The target was a phage tail protein from Paracoccaceae.

Target sequence: MKFVLVQSPTVWWPVTVRVPDDATPGKMSEQKLKVQFVIRDRDQTLDRQEEYAALETERERLAFEEDDMVSIIRGWDGVVDGNGNPVPFSEEMLRAAWKKAWFRLGVNLALQEILLGKEAQTGN

Starting nanobody, numbered sequentially along the chain: DVQLVESGGGLVQPGGSLRLSCAYSGSVSNIYAVDWYRQAPGKERELVAGISRLILYGADSTNYADSVKGRFTISRDSAKNTVYLQMNSLKPEDTAVYYCNAVYKEDRSIYDYWGQGTQVTVSS

Folding the sequences together gives this model.
């Protein structure tokens, strides 16, 4: 397969989230989804790193991270609401999910896998 | 498996300092977050400080319990696979067993590992 040069490539990547288990209070269960991420080139990555380093407060850093996720996440699959109905991807729904610490953890773990050059892991 | 080895606890006078170490080893090189917890006799285990990797920004995010802000500093030395908790201006209420917890992902699952704990005693 030849190397394909694209300006803003995307990848669908599996994401695992540990969520409080509604049926067993105090216990976590794993939920799985796929998320489509934009992959930045080196210059874009350095620009974002410099912008982040210039922020002065934790509130600013958290807000920056949320906005940055909105800029790089282009879709998801396997997200449902409390009634089990599919939740179509949207910026509004992504920001709602981002308010949950367990969702942020899952996404950051997936980004770590992508950026360290790992293939999507198979199985549990 | 991941292994955690805590060290640096001991007896110290009020106003003194200690540095705790949490060295992690094993087959996992991509620990996302390391947290320090503490548990005093008869109390619930509580978060003291945490450090998590923000790979997109080449940075770490840190957080502290209000009771230790300005006195404790968490830091990471990735070359040594070690997280430190520098504890300054220690008070009798800091007396507790301190535990480190590491969060990592393997085989599409998210795991916590806990250390065995190290005793910190602040007493005249």
């Amino acid at each position: 397969m030849k190397f394909v040069l694209v300006q803003s490539p995307t990848v669908w990547w599996p994401v695992t989230v540990r969520v409080p288990d509604d049926a067993t209070p105090g216990k976590m269960s794993e939920q799985k989804l796929k998320v489509q991420f934009v992959i930045r080139d080196r210059d874009q990555t350095l620009d974002r790193q410099e912008e982040y380093a210039a922020l002065e407060t934790e509130r600013e850093r958290l807000a920056f991270e949320e906005d940055d996720m909105v800029s790089i996440i282009r879709g998801w699959d396997g997200v449902v609401d409390g009634n089990g109905n599919p939740v179509p991807f949207s910026e509004e729904m992504l920001r709602a999910a981002w308010k949950k610490a367990w969702f942020r953890l899952g996404v950051n773990l997936a980004l770590q896998e992508i950026l360290l050059g790992k293939e999507a892991q198979t199985g549990n | 498996d991941v292994q955690l080895v805590e060290s640096g606890g001991g007896l110290v006078q009020p106003g003194g300092s200690l540095r705790l170490s949490c060295a992690y080893s094993g087959s996992v090189s991509n620990i996302y977050a390391v947290d320090w917890y503490r548990q005093a006799p008869g109390k619930e285990r509580e978060l003291v400080a945490g450090i998590s990797r923000l790979i997109l920004y080449g940075a770490d995010s840190t957080n502290y319990a209000d009771s230790v802000k300005g006195r404790f500093t968490i830091s990471r030395d990735s070359a040594k696979n070690t997280v430190y908790l520098q504890m300054n201006s220690l008070k009798p209420e800091d007396t507790a067993v301190y535990y480190c917890n590491a969060v990592y992902k393997e085989d599409r699952s998210i795991y916590d590992y806990w250390g065995q704990g190290t005793q910190v005693t602040v007493s005249s």

All structures and binding outcomes here were predicted by computation, and none was measured.

The first step was Y57T+S109Y. In CDR2, binder Y57 had rested against target Y52 and F64 and hydrogen-bonded to D68, while S109 in CDR3 had bonded to target E30. The pair was predicted to be strongly deleterious, so the starting nanobody remained the working design. No reliable complex emerged. Losing the aromatic ring at 57 was a plausible cause, though added bulk at 109 could have contributed.

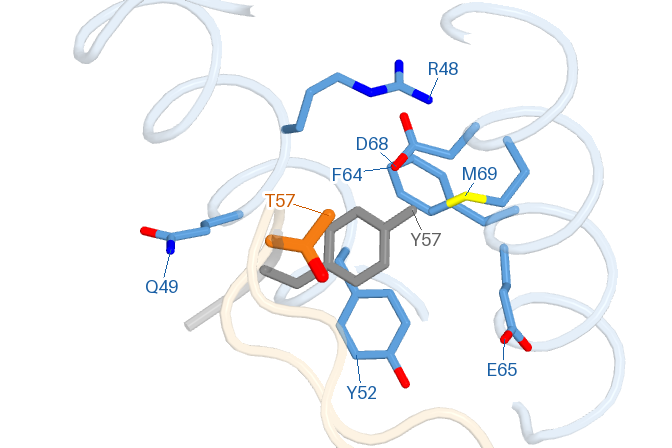
Y57T near target Y52, F64 and D68, with the old side chain gray, the new one orange and target residues blue. Here and below, any dashes link polar atoms that lie close in one sampled model; the text counts only contacts that most of the models share.

L54F+Y57G changed the same tyrosine along with binder L54, which had also leaned on target Y52. Affinity was expected to fall sharply, and the pair was dropped. Again the binder could not be placed with confidence. Both steps had removed Y57, suggesting that its ring and hydroxyl helped anchor CDR2, although neither tested it alone.

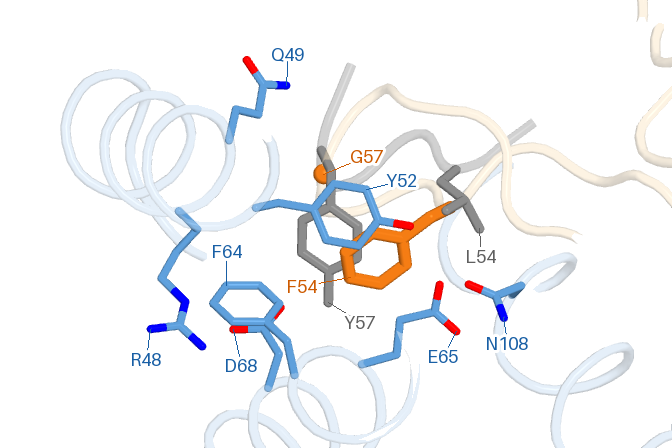
L54F+Y57G beside target Y52, F64, E65 and D68.

Next came Y32N+R108K. In CDR1, Y32 had lain against target L105, N108 and L109, hydrogen-bonding to N108. Binder R108 had contacted target P14 and Q121 and made backbone hydrogen bonds to T16 and K32. The step was predicted to be neutral and was not adopted. N32 kept the bond to target N108 and added one to Q112, while K108 preserved the backbone bonds to target T16 and K32. These polar contacts may have offset the lost packing.

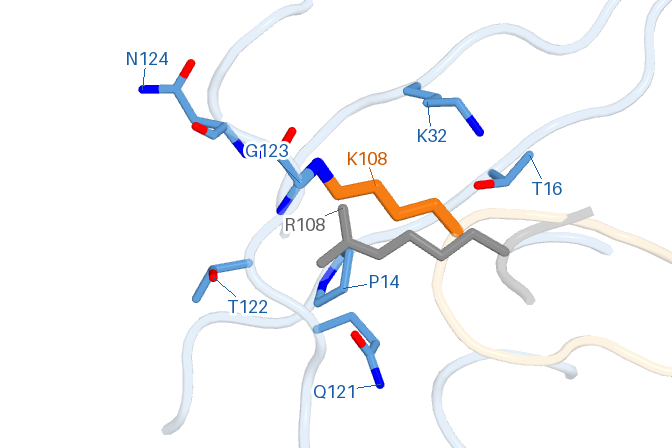
R108K among target P14, T16, K32 and Q121.

In G58N+V103I+R108H, the arginine was replaced together with G58, which had only grazed target Q49, and V103, which had touched target L105. This combination was predicted to be beneficial and became the working design. N58 settled against target Q49, whereas I103 made only faint contacts. H108 retained the bonds to target T16 and K32 and bonded to the backbone of Q121, T122 and G123. Closer engagement of that target tail or of Q49 could explain the gain, but no substitution was isolated.

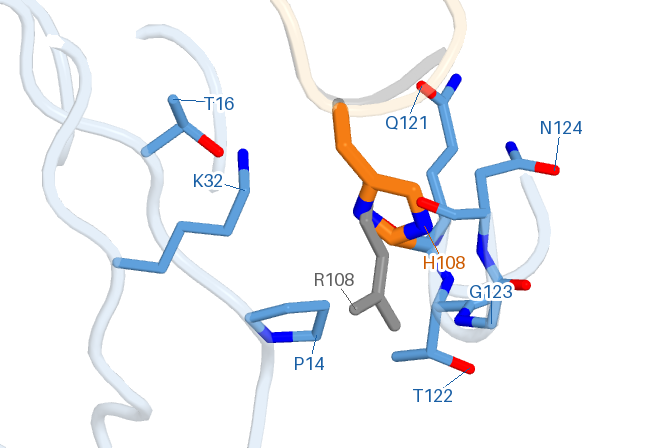
R108H with target T16, K32 and Q121 through N124.

Y32V+H108S exchanged the ring lying on the target helix around N108 and the histidine holding the tail. It was expected to reduce affinity greatly and was set aside. V32 reached only target L109, and S108 kept just the backbone bonds to target T16 and K32. The smaller side chains probably gave up too much packing and hydrogen bonding.

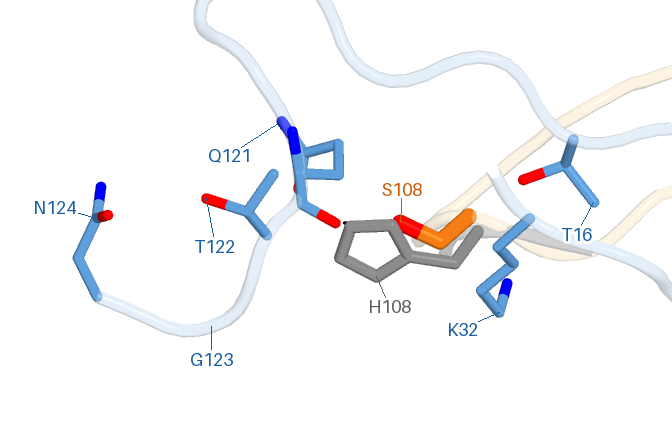
H108S near target T16, K32, Q121 and T122.

Y32E+I55W paired another change at 32 with one at I55, which had nestled against target Q112, L115 and L116. The prediction was strongly deleterious, leaving the working design unchanged. E32 bonded to target Q112 instead of N108, and W55 lost both target leucines despite gaining a backbone bond to N108. A charge beside target L109 and an oversized ring at 55 were both possible liabilities.

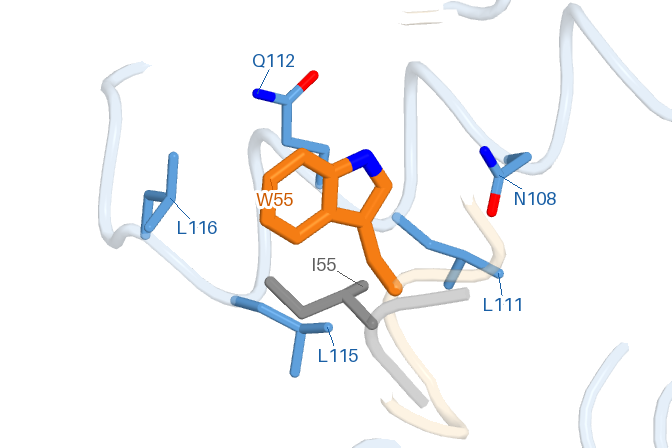
I55W against target N108, Q112, L115 and L116.

The following step was R53K+D112N. Binder R53 had brushed target Q112 and L116, and binder D112 had formed a salt bridge with target R18. The pair was expected to reduce affinity and was not kept. K53 stayed marginal, while N112 held target R18 through a hydrogen bond only. Losing the charge pairing seemed the likelier cause, though binder H108 also let go of target Q121.

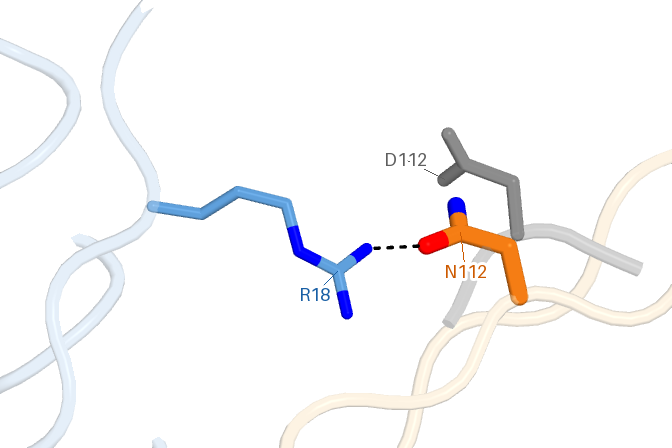
D112N opposite target R18.

Y104L+K105S altered two CDR3 neighbours. Y104 had made no lasting contact, whereas K105 had touched target L109 and formed a salt bridge with E113. Expected to enhance affinity, both substitutions entered the working design. L104 only skimmed target L109, and S105 kept the packing while hydrogen-bonding to target E113. Binder H108 gained contact with target W13 and bonds to E113, so the shorter residue at 105 may have let the loop settle around that glutamate.

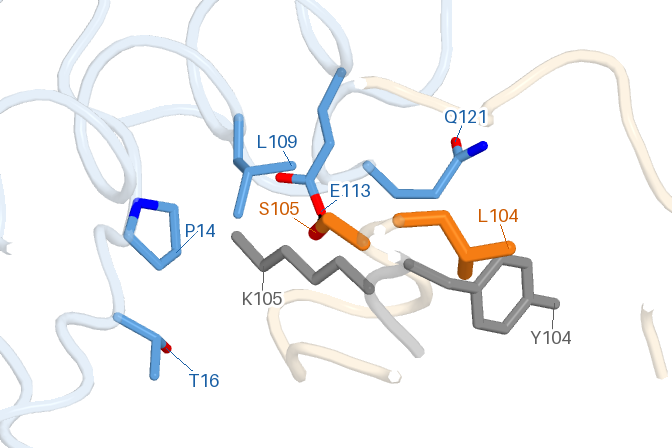
Y104L+K105S near target L109 and E113.

L56R+L104K then replaced two leucines: L56, which had sat against target L111 and L115, and the peripheral L104. The result was predicted to be beneficial, and both were carried forward. R56 formed a salt bridge with target E65, hydrogen-bonded to N108 and lay along M69 and L111. K104 remained at the fringe. Arginine plausibly suited this site because its stem could cover nonpolar residues while its tip reached polar ones, although a contribution from K104 could not be excluded.

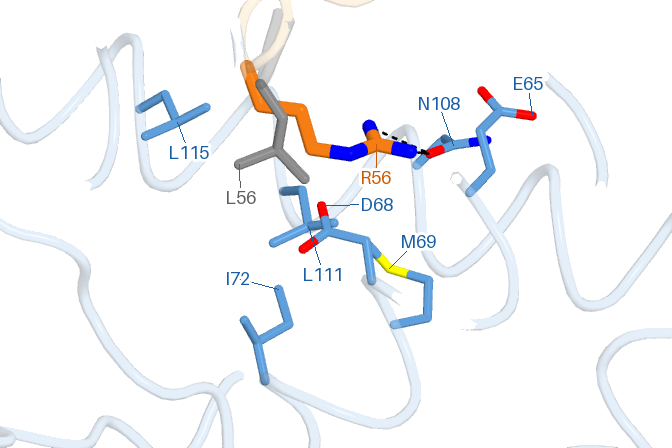
L56R among target E65, M69, N108 and L111.

Y32F+R56L+S109K removed the hydroxyl of Y32, a partner of target N108, and the arginine paired with target E65. It also changed S109, which by then had no stable contact. This step was predicted to be deleterious and was discarded. F32 preserved the ring's packing without its hydrogen bond, L56 returned to target L111 and L115, and K109 hardly reached target E113. The missing polar interactions probably accounted for the decline.

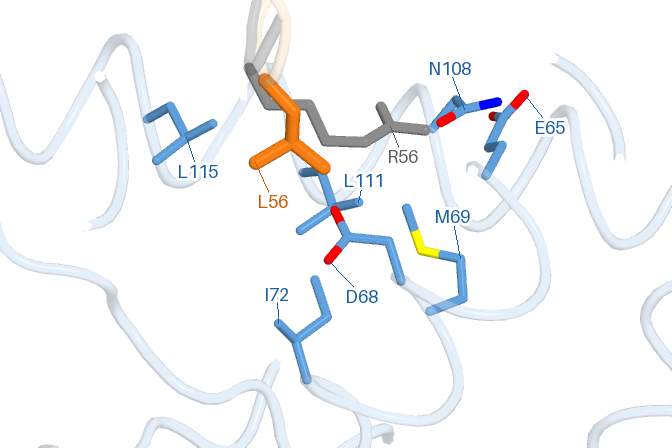
R56L beside target E65, N108, L111 and L115.

R53N+L54F+R56H was confined to CDR2, where R53 and L54 had made glancing contacts and R56 had linked target E65 and N108. A large reduction in affinity was expected, so the working design stood. N53 remained marginal, F54 pressed against target E65, and H56 touched only target L111. Leaving that glutamate beside a nonpolar ring without its salt bridge may have been especially costly.

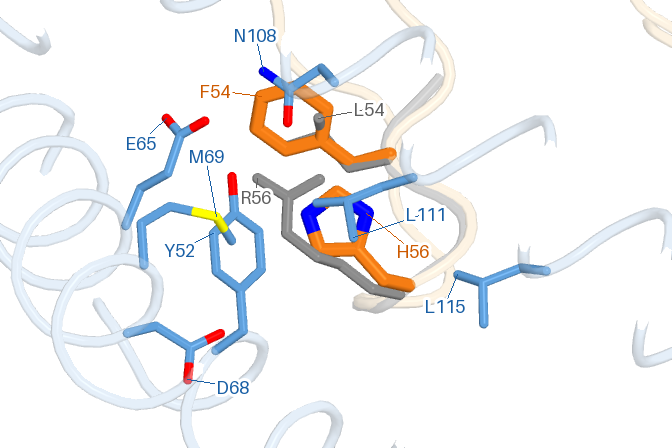
L54F+R56H with target Y52, E65, N108 and L111.

Y32Q+Y57K replaced the tyrosines bonded to target N108 and D68, respectively. It was predicted to be severely deleterious and went no further. With no trustworthy pose, new contacts could not be assigned. The result matched the earlier losses of Y57 and suggested that a positive charge offered to target D68 could not stand in for the ring.

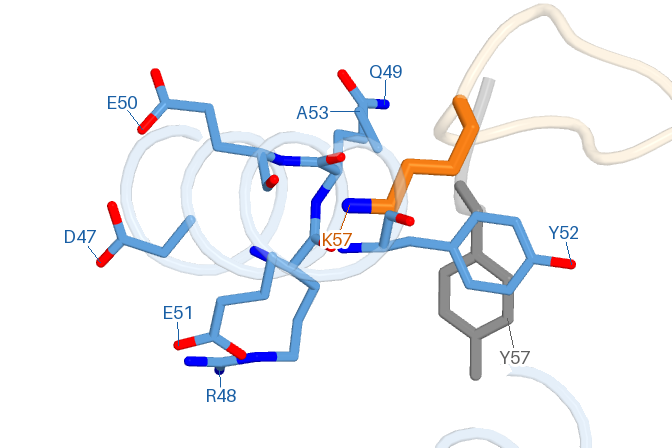
Y57K laid onto the working design's pose, near target R48, Q49 and Y52.

In L54I+K104Q+S105A, the first two residues had been barely engaged, while S105 had touched target L109 and bonded to E113. The trio was expected to reduce affinity and was left behind. I54 and Q104 stayed peripheral, and A105 kept the packing but lacked the hydrogen bond. The serine hydroxyl was the clearest loss, though its effect was not isolated.

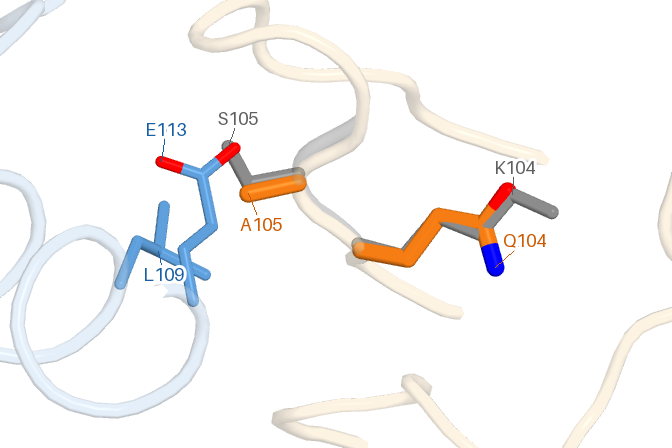
K104Q+S105A next to target L109 and E113.

R56L+S105K restored two starting residues in place of the partners of target E65 and E113. The reversion was predicted to be deleterious and was not retained. L56 touched only target L115. K105 regained its salt bridge, but binder H108 lost its bonds to target E113. That restored bridge apparently could not repay the interactions lost by the two loops.

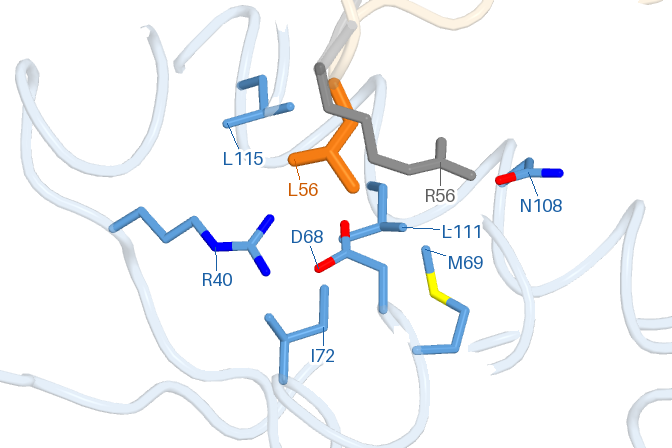
R56L near target M69, N108, L111 and L115.

R56Y+I110H changed the arginine again, along with I110, which had rested on target T16, R18 and L109. Affinity was expected to drop, and neither substitution was kept. Y56 found target R40, M69, I72 and L115, while H110 maintained the packing and bonded to the backbone of target T16. These plentiful contacts did not readily explain the result. Losing the bridge to target E65 or partly burying a polar histidine may have outweighed them.

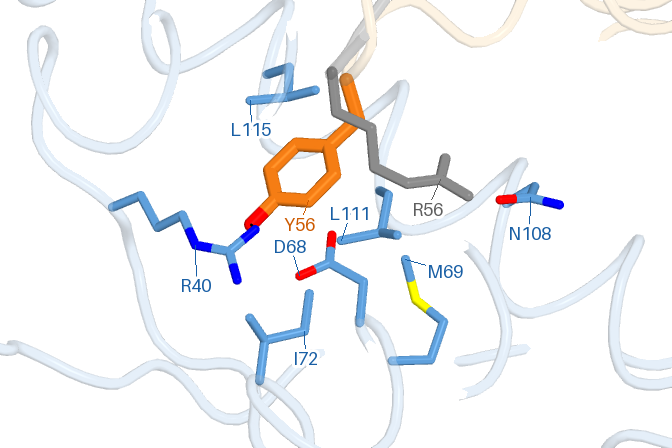
R56Y among target R40, M69, I72 and L115.

I55V+I103Y shortened the isoleucine against target Q112, L115 and L116 and enlarged the one now touching target L109. The pair was predicted to be deleterious and was rejected. V55 kept the same partners, and Y103 shifted to target L105. A looser fit at either position was possible, but the contacts did not settle the cause.

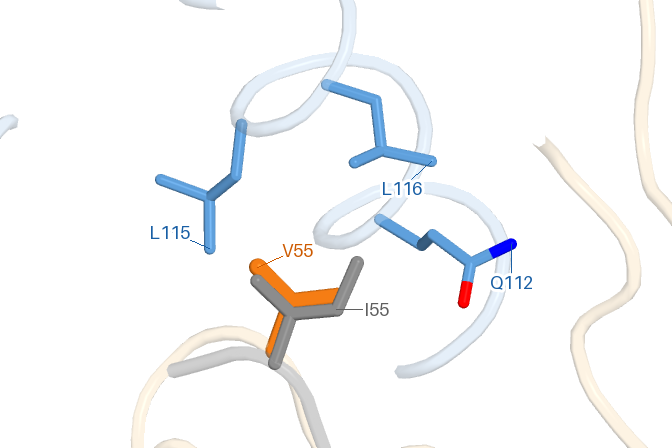
I55V against target Q112, L115 and L116.

The best design overall carried L56R+G58N+V103I+Y104K+K105S+R108H. Its interface was modelled with confidence, and together the substitutions were expected to enhance affinity greatly over the start.

Final sequence: DVQLVESGGGLVQPGGSLRLSCAYSGSVSNIYAVDWYRQAPGKERELVAGISRLIRYNADSTNYADSVKGRFTISRDSAKNTVYLQMNSLKPEDTAVYYCNAIKSEDHSIYDYWGQGTQVTVSS

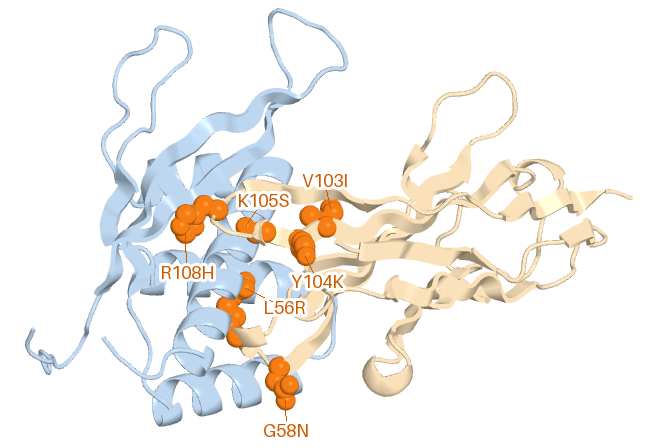
The final complex, with the target pale blue, the binder pale orange and side chains differing from the start as orange spheres.

In CDR2, the predictions favored tyrosine at 57 against target Y52, F64 and D68, arginine at 56 reaching target E65 and N108, and isoleucine at 55 on target L115 and L116. Binder position 32 appeared to need a hydrogen bond to target N108, supplied by tyrosine or, in one neutral pair, asparagine. In CDR3, they favored a small hydroxyl at 105 and histidine at 108 sharing target E113, isoleucines at 103 and 110 on target L109, and an acid at 112 facing target R18.

Because substitutions always came in groups, these preferences were inferences. The predictions argued most strongly against replacing binder Y57, and also against giving up the salt bridges to target E65 and R18 or putting large rings where isoleucines already fitted.